# Mutations in a minibinder against a bacterial integration host factor-like protein

The target was a bacterial integration host factor-like helix-two turn-helix domain-containing protein.

Target sequence: MIPELTEEQRKANLEKAMKMRKERADIRAKLANGTYTVADVIYFADSHDKAAAGMRVKQMINALPGYGFKKTQALMRELGISESKRVGGLGVNQAKALIDRLGGE

Starting binder sequence: SEEDELEELLDVFIYNFFEKMSKLLQLPPEEKAKALELLREAREELRNAREIAEALVKISPDPAPYREDIEMIERLTRDVEKLIKKYQ

The two are predicted to dock like this:
């Protein structure tokens, strides 16, 4: 059953979506230029950062230099991480594996 | 598309949930009434997210991501319910 939304709620959700996209784009840009590591983004998600926690893991990895979609997919398959996993849903062992493999702290 | 619109709405409810949980973590420990209010609001965000994800499972030719989202939402809901009991 889909929630019934008023016009006000729809506008508010659109604004939140735009803010969310901008915040996630900023995280991806900082991963691309080395300002953030994978460990940083995982720690943000553990602290309930709203943009990081809901981000798909494949979108995080794809932001790293040298990680196109095929290489990202192959890594996630190797590590046993579902292609649909969100960063906030990573298990402890999955998070450690990503940090060990992709570099972090 | 209808799937794209619903997926974005799902993401917004998940985003709102984490926003409320972040505010909860920043509360002074004596603000128990405010903490309970945030938890109940966070639970409502999860309820809405669950409904959208279930709709996506029904309409999507590839429902696996949304089934995984439902599993995550169920885990988060259990965590929130445990915290609500702590404050009641």
């Amino acid at each position: 059953m889909i929630p019934e939304l008023t016009e006000e709620q729809r506008k508010a959700n659109l604004e939140k979506a735009m803010k969310m996209r901008k915040e996630r784009a900023d995280i991806r840009a900082k991963l691309a230029n080395g300002t953030y590591t994978v460990a940083d983004v995982i720690y943000f998600a553990d602290s309930h950062d709203k943009a990081a926690a809901g981000m798909r893991v494949k979108q995080m990895i794809n932001a790293l230099p040298g990680y196109g979609f095929k290489k990202t997919q192959a890594l996630m398959r190797e590590l046993g991480i579902s292609e649909s996993k969100r960063v906030g849903g990573l298990g402890v062992n999955q998070a450690k594996a990503l940090i060990d493999r992709l570099g972090g702290e | 598309s209808e799937e794209d619109e619903l997926e974005e709405l799902l993401d917004v409810f998940i985003y709102n949930f984490f926003e409320k949980m972040s505010k909860l973590l920043q509360l002074p420990p004596e603000e128990k009434a405010k903490a309970l209010e945030l938890l109940r609001e966070a639970r409502e965000e999860l309820r809405n997210a669950r409904e959208i994800a279930e709709a996506l499972v029904k309409i999507s030719p590839d429902p696996a991501p949304y089934r995984e989202d439902i599993e995550m939402i169920e885990r988060l809901t259990r965590d929130v319910e445990k915290l609500i009991k702590k404050y009641q």

All structures and binding outcomes described here were computed predictions, and none was measured experimentally.

## Glutamate 8 to glutamine

Mutating glutamate 8 to glutamine in the binder's first helix left computed binding about level with the starting design, which remained the reference, meaning the best design so far. Contact with target Ala17 persisted, and a hydrogen bond replaced the salt bridge to target Arg21, suggesting that a neutral polar partner sufficed.

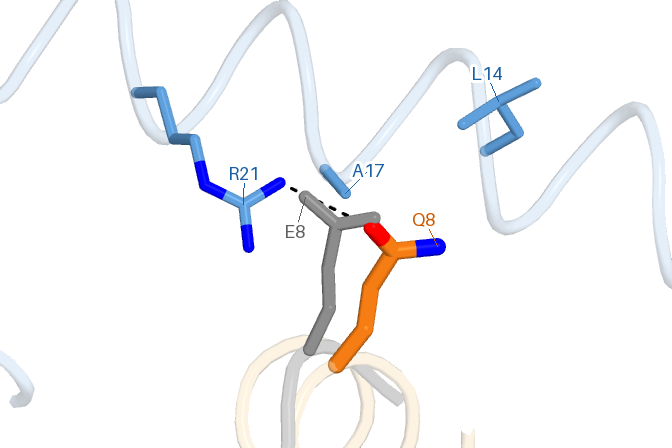
Glutamate 8 to glutamine, with the old side chain gray, the new one orange, and target Leu14, Ala17 and Arg21 blue. Dashes in these pictures mark polar contacts in a single prediction; the text follows the consensus of the predictions, so the two can differ.

## Tyrosine 15 to aspartate

The variant carrying tyrosine 15 to aspartate, in helix 1, was predicted to bind more weakly. The tyrosine had rested against target Lys16, Met20, Glu23, Lys50 and Ala51, hydrogen bonding to Glu23. Aspartate kept only Lys50 and paired with target Arg24, while binder Asp11 lost its contacts with Arg24 and Met20. New salt bridges apparently could not replace the ring's broad packing.

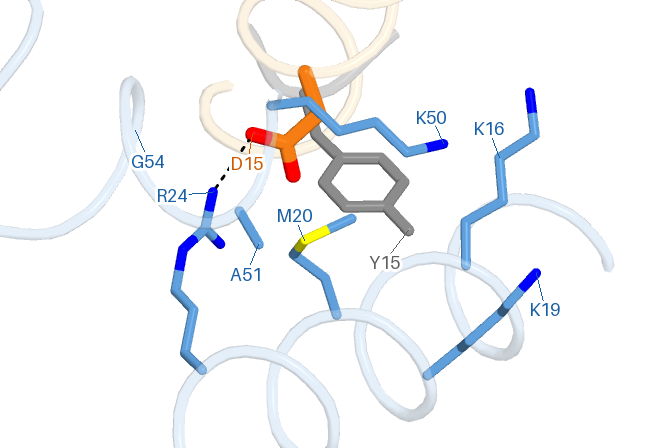
Tyrosine 15 to aspartate, near target Lys16, Met20, Arg24 and Lys50.

## Leucine 6 to arginine

Changing leucine 6 to arginine in helix 1 made little difference to predicted binding. Both side chains lay against target Ile2, with arginine's aliphatic stem plausibly standing in for leucine.

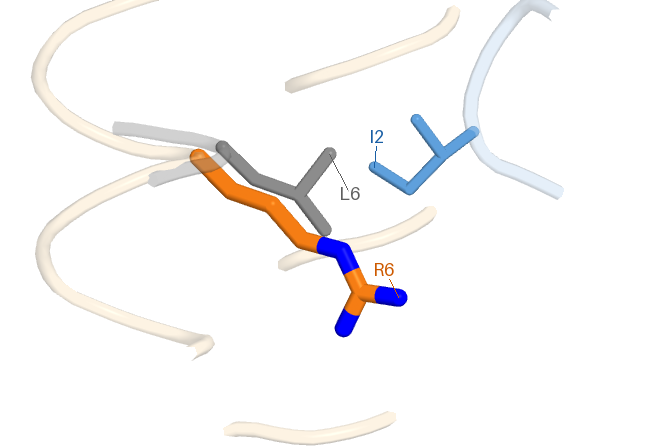
Leucine 6 to arginine, beside target Ile2.

## Aspartate 11 to tryptophan and methionine 21 to asparagine

With aspartate 11 to tryptophan and methionine 21 to asparagine, both in helix 1, computed binding went down sharply, and the binder could not be placed reliably. Asp11 had formed salt bridges with target Arg24 and Arg86, while Met21 had touched target His48. Replacing an acid with a bulky ring was a plausible cause, although the mutations were not separated.

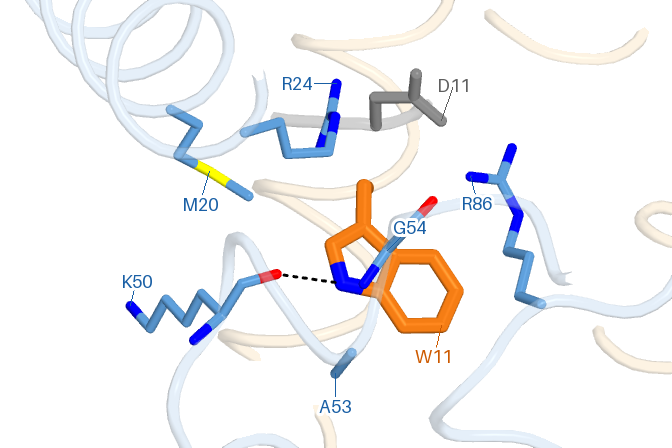
Aspartate 11 to tryptophan, near target Met20, Arg24 and Arg86.

## Serine 22 to glutamine and glutamate 51 to aspartate

Together, serine 22 to glutamine in helix 1 and glutamate 51 to aspartate in helix 2 were computed to be favorable, and both entered the reference. The original residues had only grazed the target. The longer Gln22 now reached target His48, and Asp51 settled against target Met1 and Pro3. Either closer fit could have contributed.

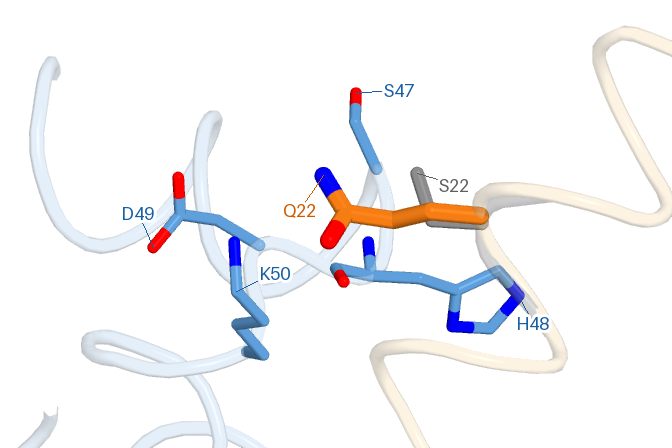
Serine 22 to glutamine, beside target Ser47 through Lys50.

## Glutamate 19 to aspartate and aspartate 69 to threonine

A variant combining glutamate 19 to aspartate in helix 1 with aspartate 69 to threonine in helix 3 was predicted to bind far more weakly than the new reference. Its position on the target was uncertain. Glu19 had paired with target Lys16, and Asp69 with target Arg56 and Arg86, so shorter reach, lost charge or both may have mattered.

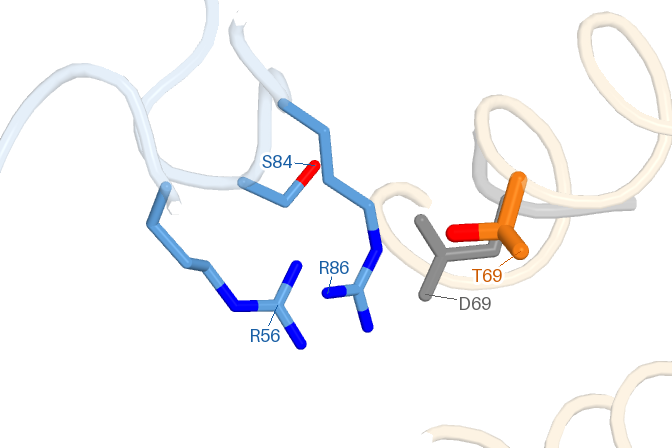
Aspartate 69 to threonine, near target Arg56, Ser84 and Arg86.

## Phenylalanine 13 to valine and aspartate 69 to threonine

When phenylalanine 13 to valine accompanied aspartate 69 to threonine, computed binding fell steeply, and no dependable complex emerged. Phe13, in helix 1, had merely brushed target Leu5 and Asn13. The recurring loss of Asp69 was the likelier cause, though a structural role for Phe13 remained possible.

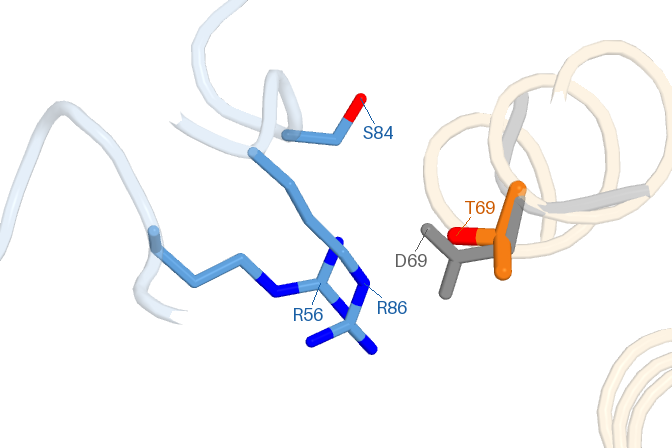
Aspartate 69 to threonine, overlaid on the reference pose near target Arg56, Ser84 and Arg86.

## Tyrosine 15 to asparagine

The mutation of tyrosine 15 to asparagine was computed to be strongly unfavorable, leaving the binding mode unresolved. Like aspartate, asparagine was probably too small to cover the target surface around Lys16, Met20 and Lys50, and its hydrogen bonding capacity did not appear to compensate.

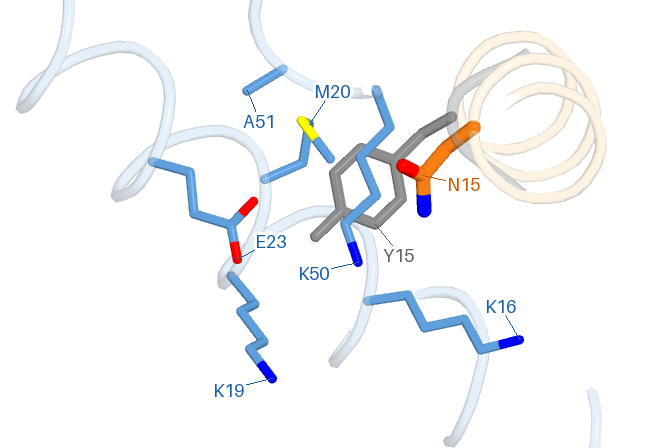
Tyrosine 15 to asparagine, near target Lys16, Met20, Glu23 and Lys50.

## Glutamine 22 to glycine and glutamate 68 to lysine

Pairing glutamine 22 to glycine with glutamate 68 to lysine gave a variant predicted to bind much more weakly. Gly22 scarcely reached target His48. In helix 3, Glu68 had hydrogen bonded to target Ser82 and Ser84 and formed a salt bridge with Lys85, whereas Lys68 simply leaned on Ser84. Reversing the charge beside a target lysine was plausibly costly, but this variant did not isolate that effect.

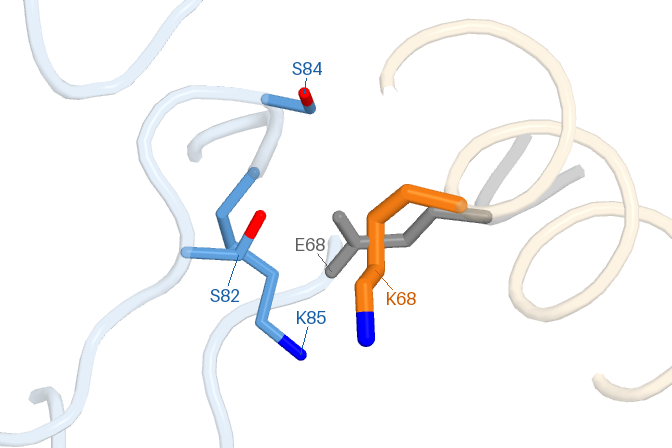
Glutamate 68 to lysine, near target Ser82, Ser84 and Lys85.

## Glutamine 22 to threonine and aspartate 69 to tryptophan

Glutamine 22 to threonine with aspartate 69 to tryptophan sent computed binding far down and yielded no trustworthy placement. Tryptophan could not supply the charge that had engaged target Arg56 and Arg86, and threonine may have fallen short of target His48. Their separate costs were unknown.

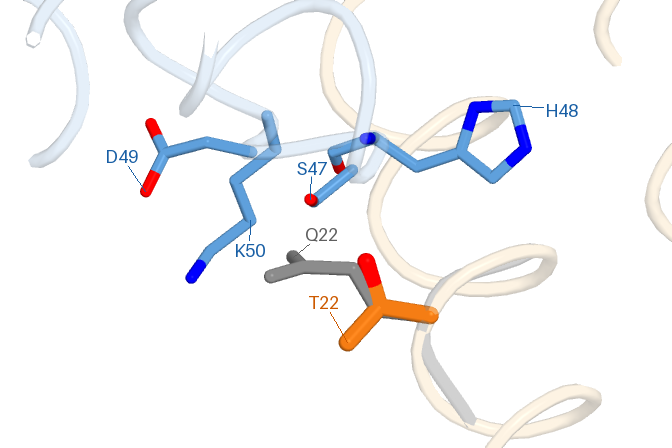
Glutamine 22 to threonine, overlaid on the reference pose beside target Ser47 through Lys50.

## Aspartate 69 to serine

On its own, aspartate 69 to serine was computed to be highly unfavorable, and the complex became poorly defined. Since serine was small and polar, crowding was an unlikely explanation. Serine, threonine and tryptophan all lacked the carboxylate, pointing to a need for negative charge between target Arg56 and Arg86.

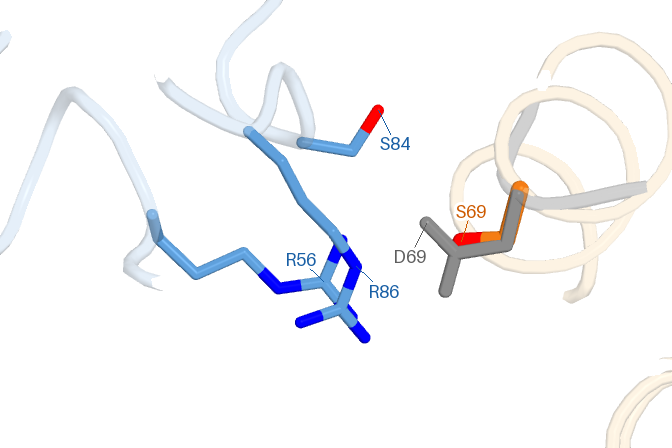
Aspartate 69 to serine, overlaid on the reference pose near target Arg56, Ser84 and Arg86.

## Aspartate 11 to arginine

The variant with aspartate 11 to arginine was predicted to bind far more weakly and had no reliable orientation. Asp11 had lain against target Met20 while bridging Arg24 and Arg86. A long, positive side chain presumably exchanged that attraction for repulsion and crowding.

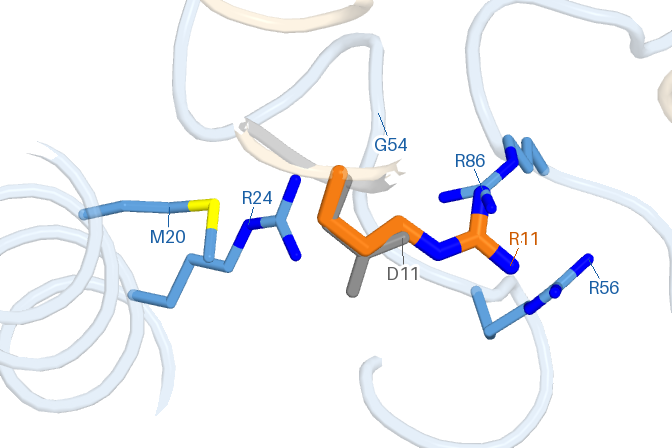
Aspartate 11 to arginine, overlaid on the reference pose near target Met20, Arg24, Arg56 and Arg86.

## Methionine 72 to phenylalanine

After the mutation of methionine 72 to phenylalanine in helix 3, computed binding went up, and the variant became the reference. Methionine had contacted target Arg86, and the ring extended this contact to Gly88 and Gly89. Glycines leave the backbone accessible, which probably suited a flat aromatic side chain.

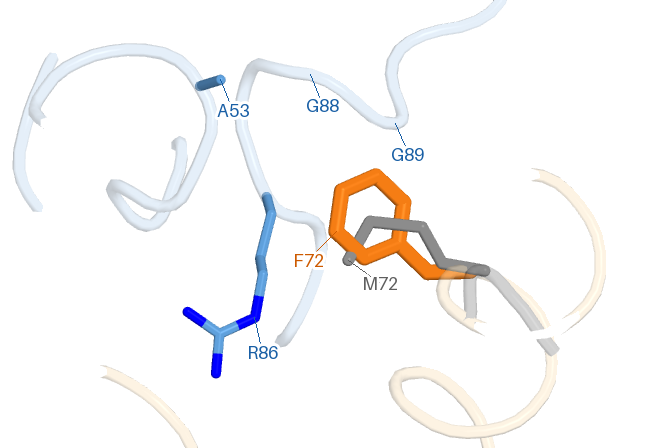
Methionine 72 to phenylalanine, near target Arg86, Gly88 and Gly89.

## Asparagine 48 to threonine

Asparagine 48 to threonine, in helix 2, was computed to be roughly neutral and was not retained. Either residue could rest on target Pro3. Some packing elsewhere, including that of binder Leu9 against target Leu5, disappeared without evident cost.

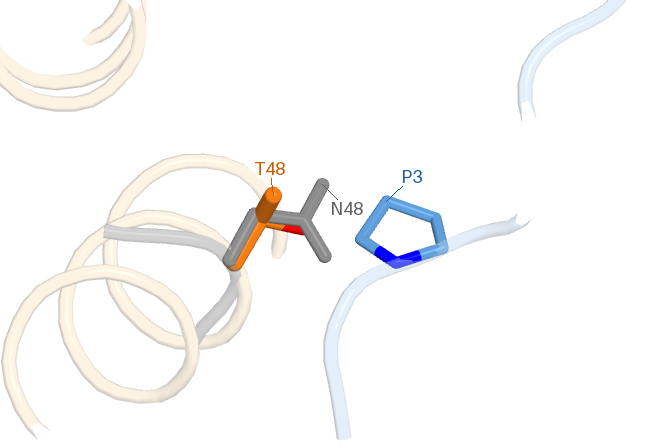
Asparagine 48 to threonine, beside target Pro3.

## Glutamate 19 to glutamine and glutamate 68 to aspartate

With glutamate 19 to glutamine and glutamate 68 to aspartate, the binder was predicted to bind more weakly. Gln19 held target Lys16 by a hydrogen bond in place of a salt bridge. The shorter Asp68 kept hydrogen bonds to target Ser82 and Ser84 but lost Lys85. Either missing ion pair could have explained the decline.

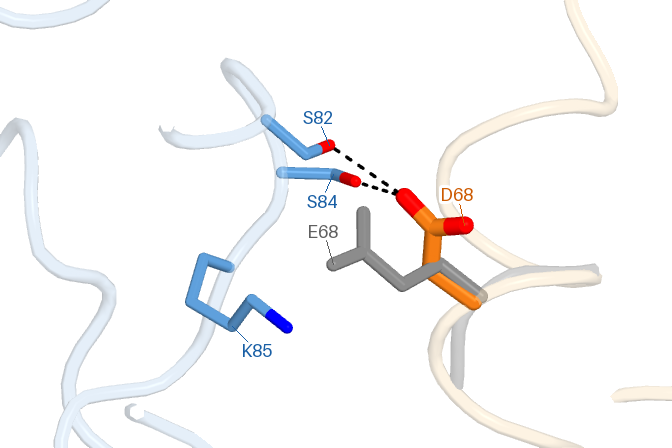
Glutamate 68 to aspartate, near target Ser82, Ser84 and Lys85.

## Alanine 55 to serine

Mutating alanine 55 to serine in helix 2 left computed binding essentially unchanged, and the reference stood. Both small residues touched target Ile2, and the added hydroxyl found no hydrogen bond partner on the target.

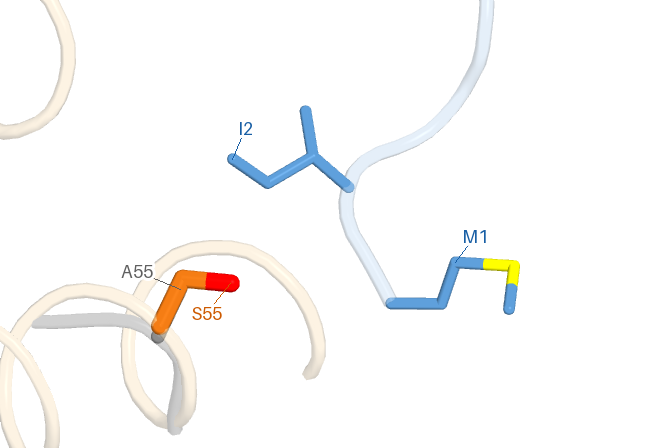
Alanine 55 to serine, beside target Met1 and Ile2.

## Proline 65 to lysine

The variant carrying proline 65 to lysine in helix 3 was predicted to bind more tightly and became the reference. Lysine kept the contact with target Ser84 and also lay along target Arg56, despite their like charges. Added packing or a less constrained backbone may have helped, but the contacts did not fully explain the gain.

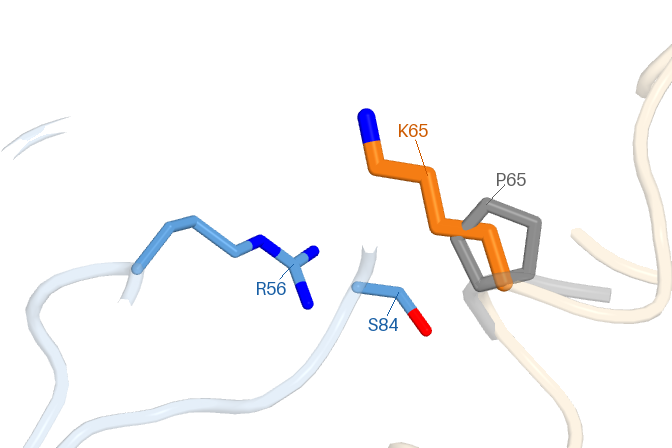
Proline 65 to lysine, near target Arg56 and Ser84.

## Glutamine 22 to glycine

Made alone, glutamine 22 to glycine had no appreciable effect on predicted binding and was not kept. The contact of position 22 with target His48 vanished, so it appeared dispensable. This implicated glutamate 68 to lysine in the earlier paired loss, although the reference had since changed.

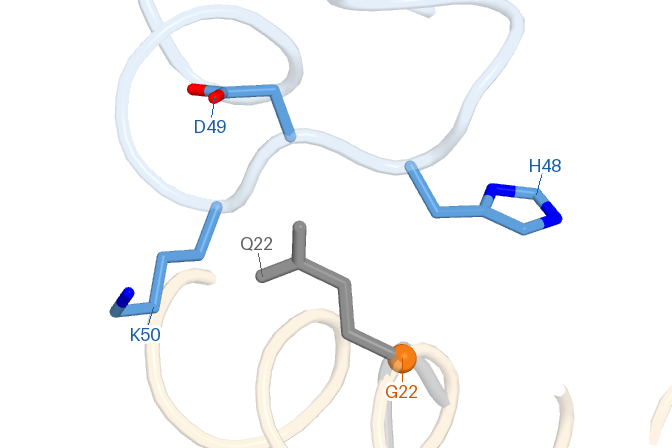
Glutamine 22 to glycine, near target His48, Asp49 and Lys50.

## The final design

The best design carried serine 22 to glutamine, glutamate 51 to aspartate, proline 65 to lysine and methionine 72 to phenylalanine. It was predicted to bind far more tightly than the starting design, with a confidently modelled interface.

Final binder sequence: SEEDELEELLDVFIYNFFEKMQKLLQLPPEEKAKALELLREAREELRNARDIAEALVKISPDPAKYREDIEFIERLTRDVEKLIKKYQ

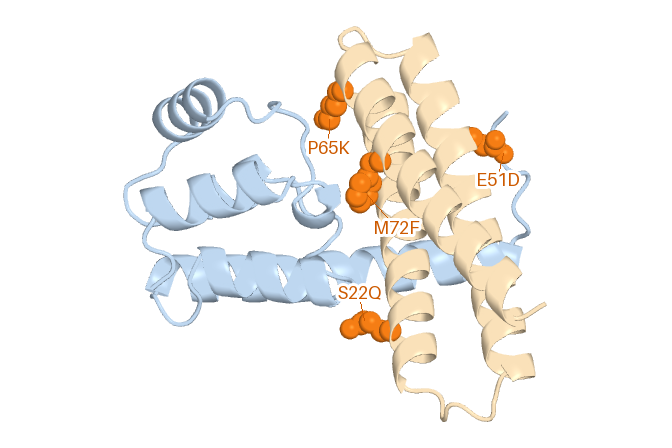
The final complex, with the target pale blue, the binder pale orange and the mutated side chains as orange spheres.

## What the predictions favored

The predictions favored acidic binder residues facing the target's basic surface, above all Asp11 between target Arg24 and Arg86, and Asp69 between target Arg56 and Arg86. Paired mutations also supported glutamate at binder position 68, reaching target Lys85, and less certainly at 19, facing target Lys16. Aromatic rings were preferred at binder position 15, across target Lys16, Met20 and Lys50, and at 72, over target Arg86, Gly88 and Gly89. Lysine was favored over proline at 65.

Binder positions 6, 8, 22, 48 and 55 tolerated the single mutations tried. The changes to avoid, by these predictions, were removing or reversing the charge of Asp11 or Asp69, replacing Tyr15 with a small polar residue, and probably breaking the salt bridge from Glu68 to target Lys85.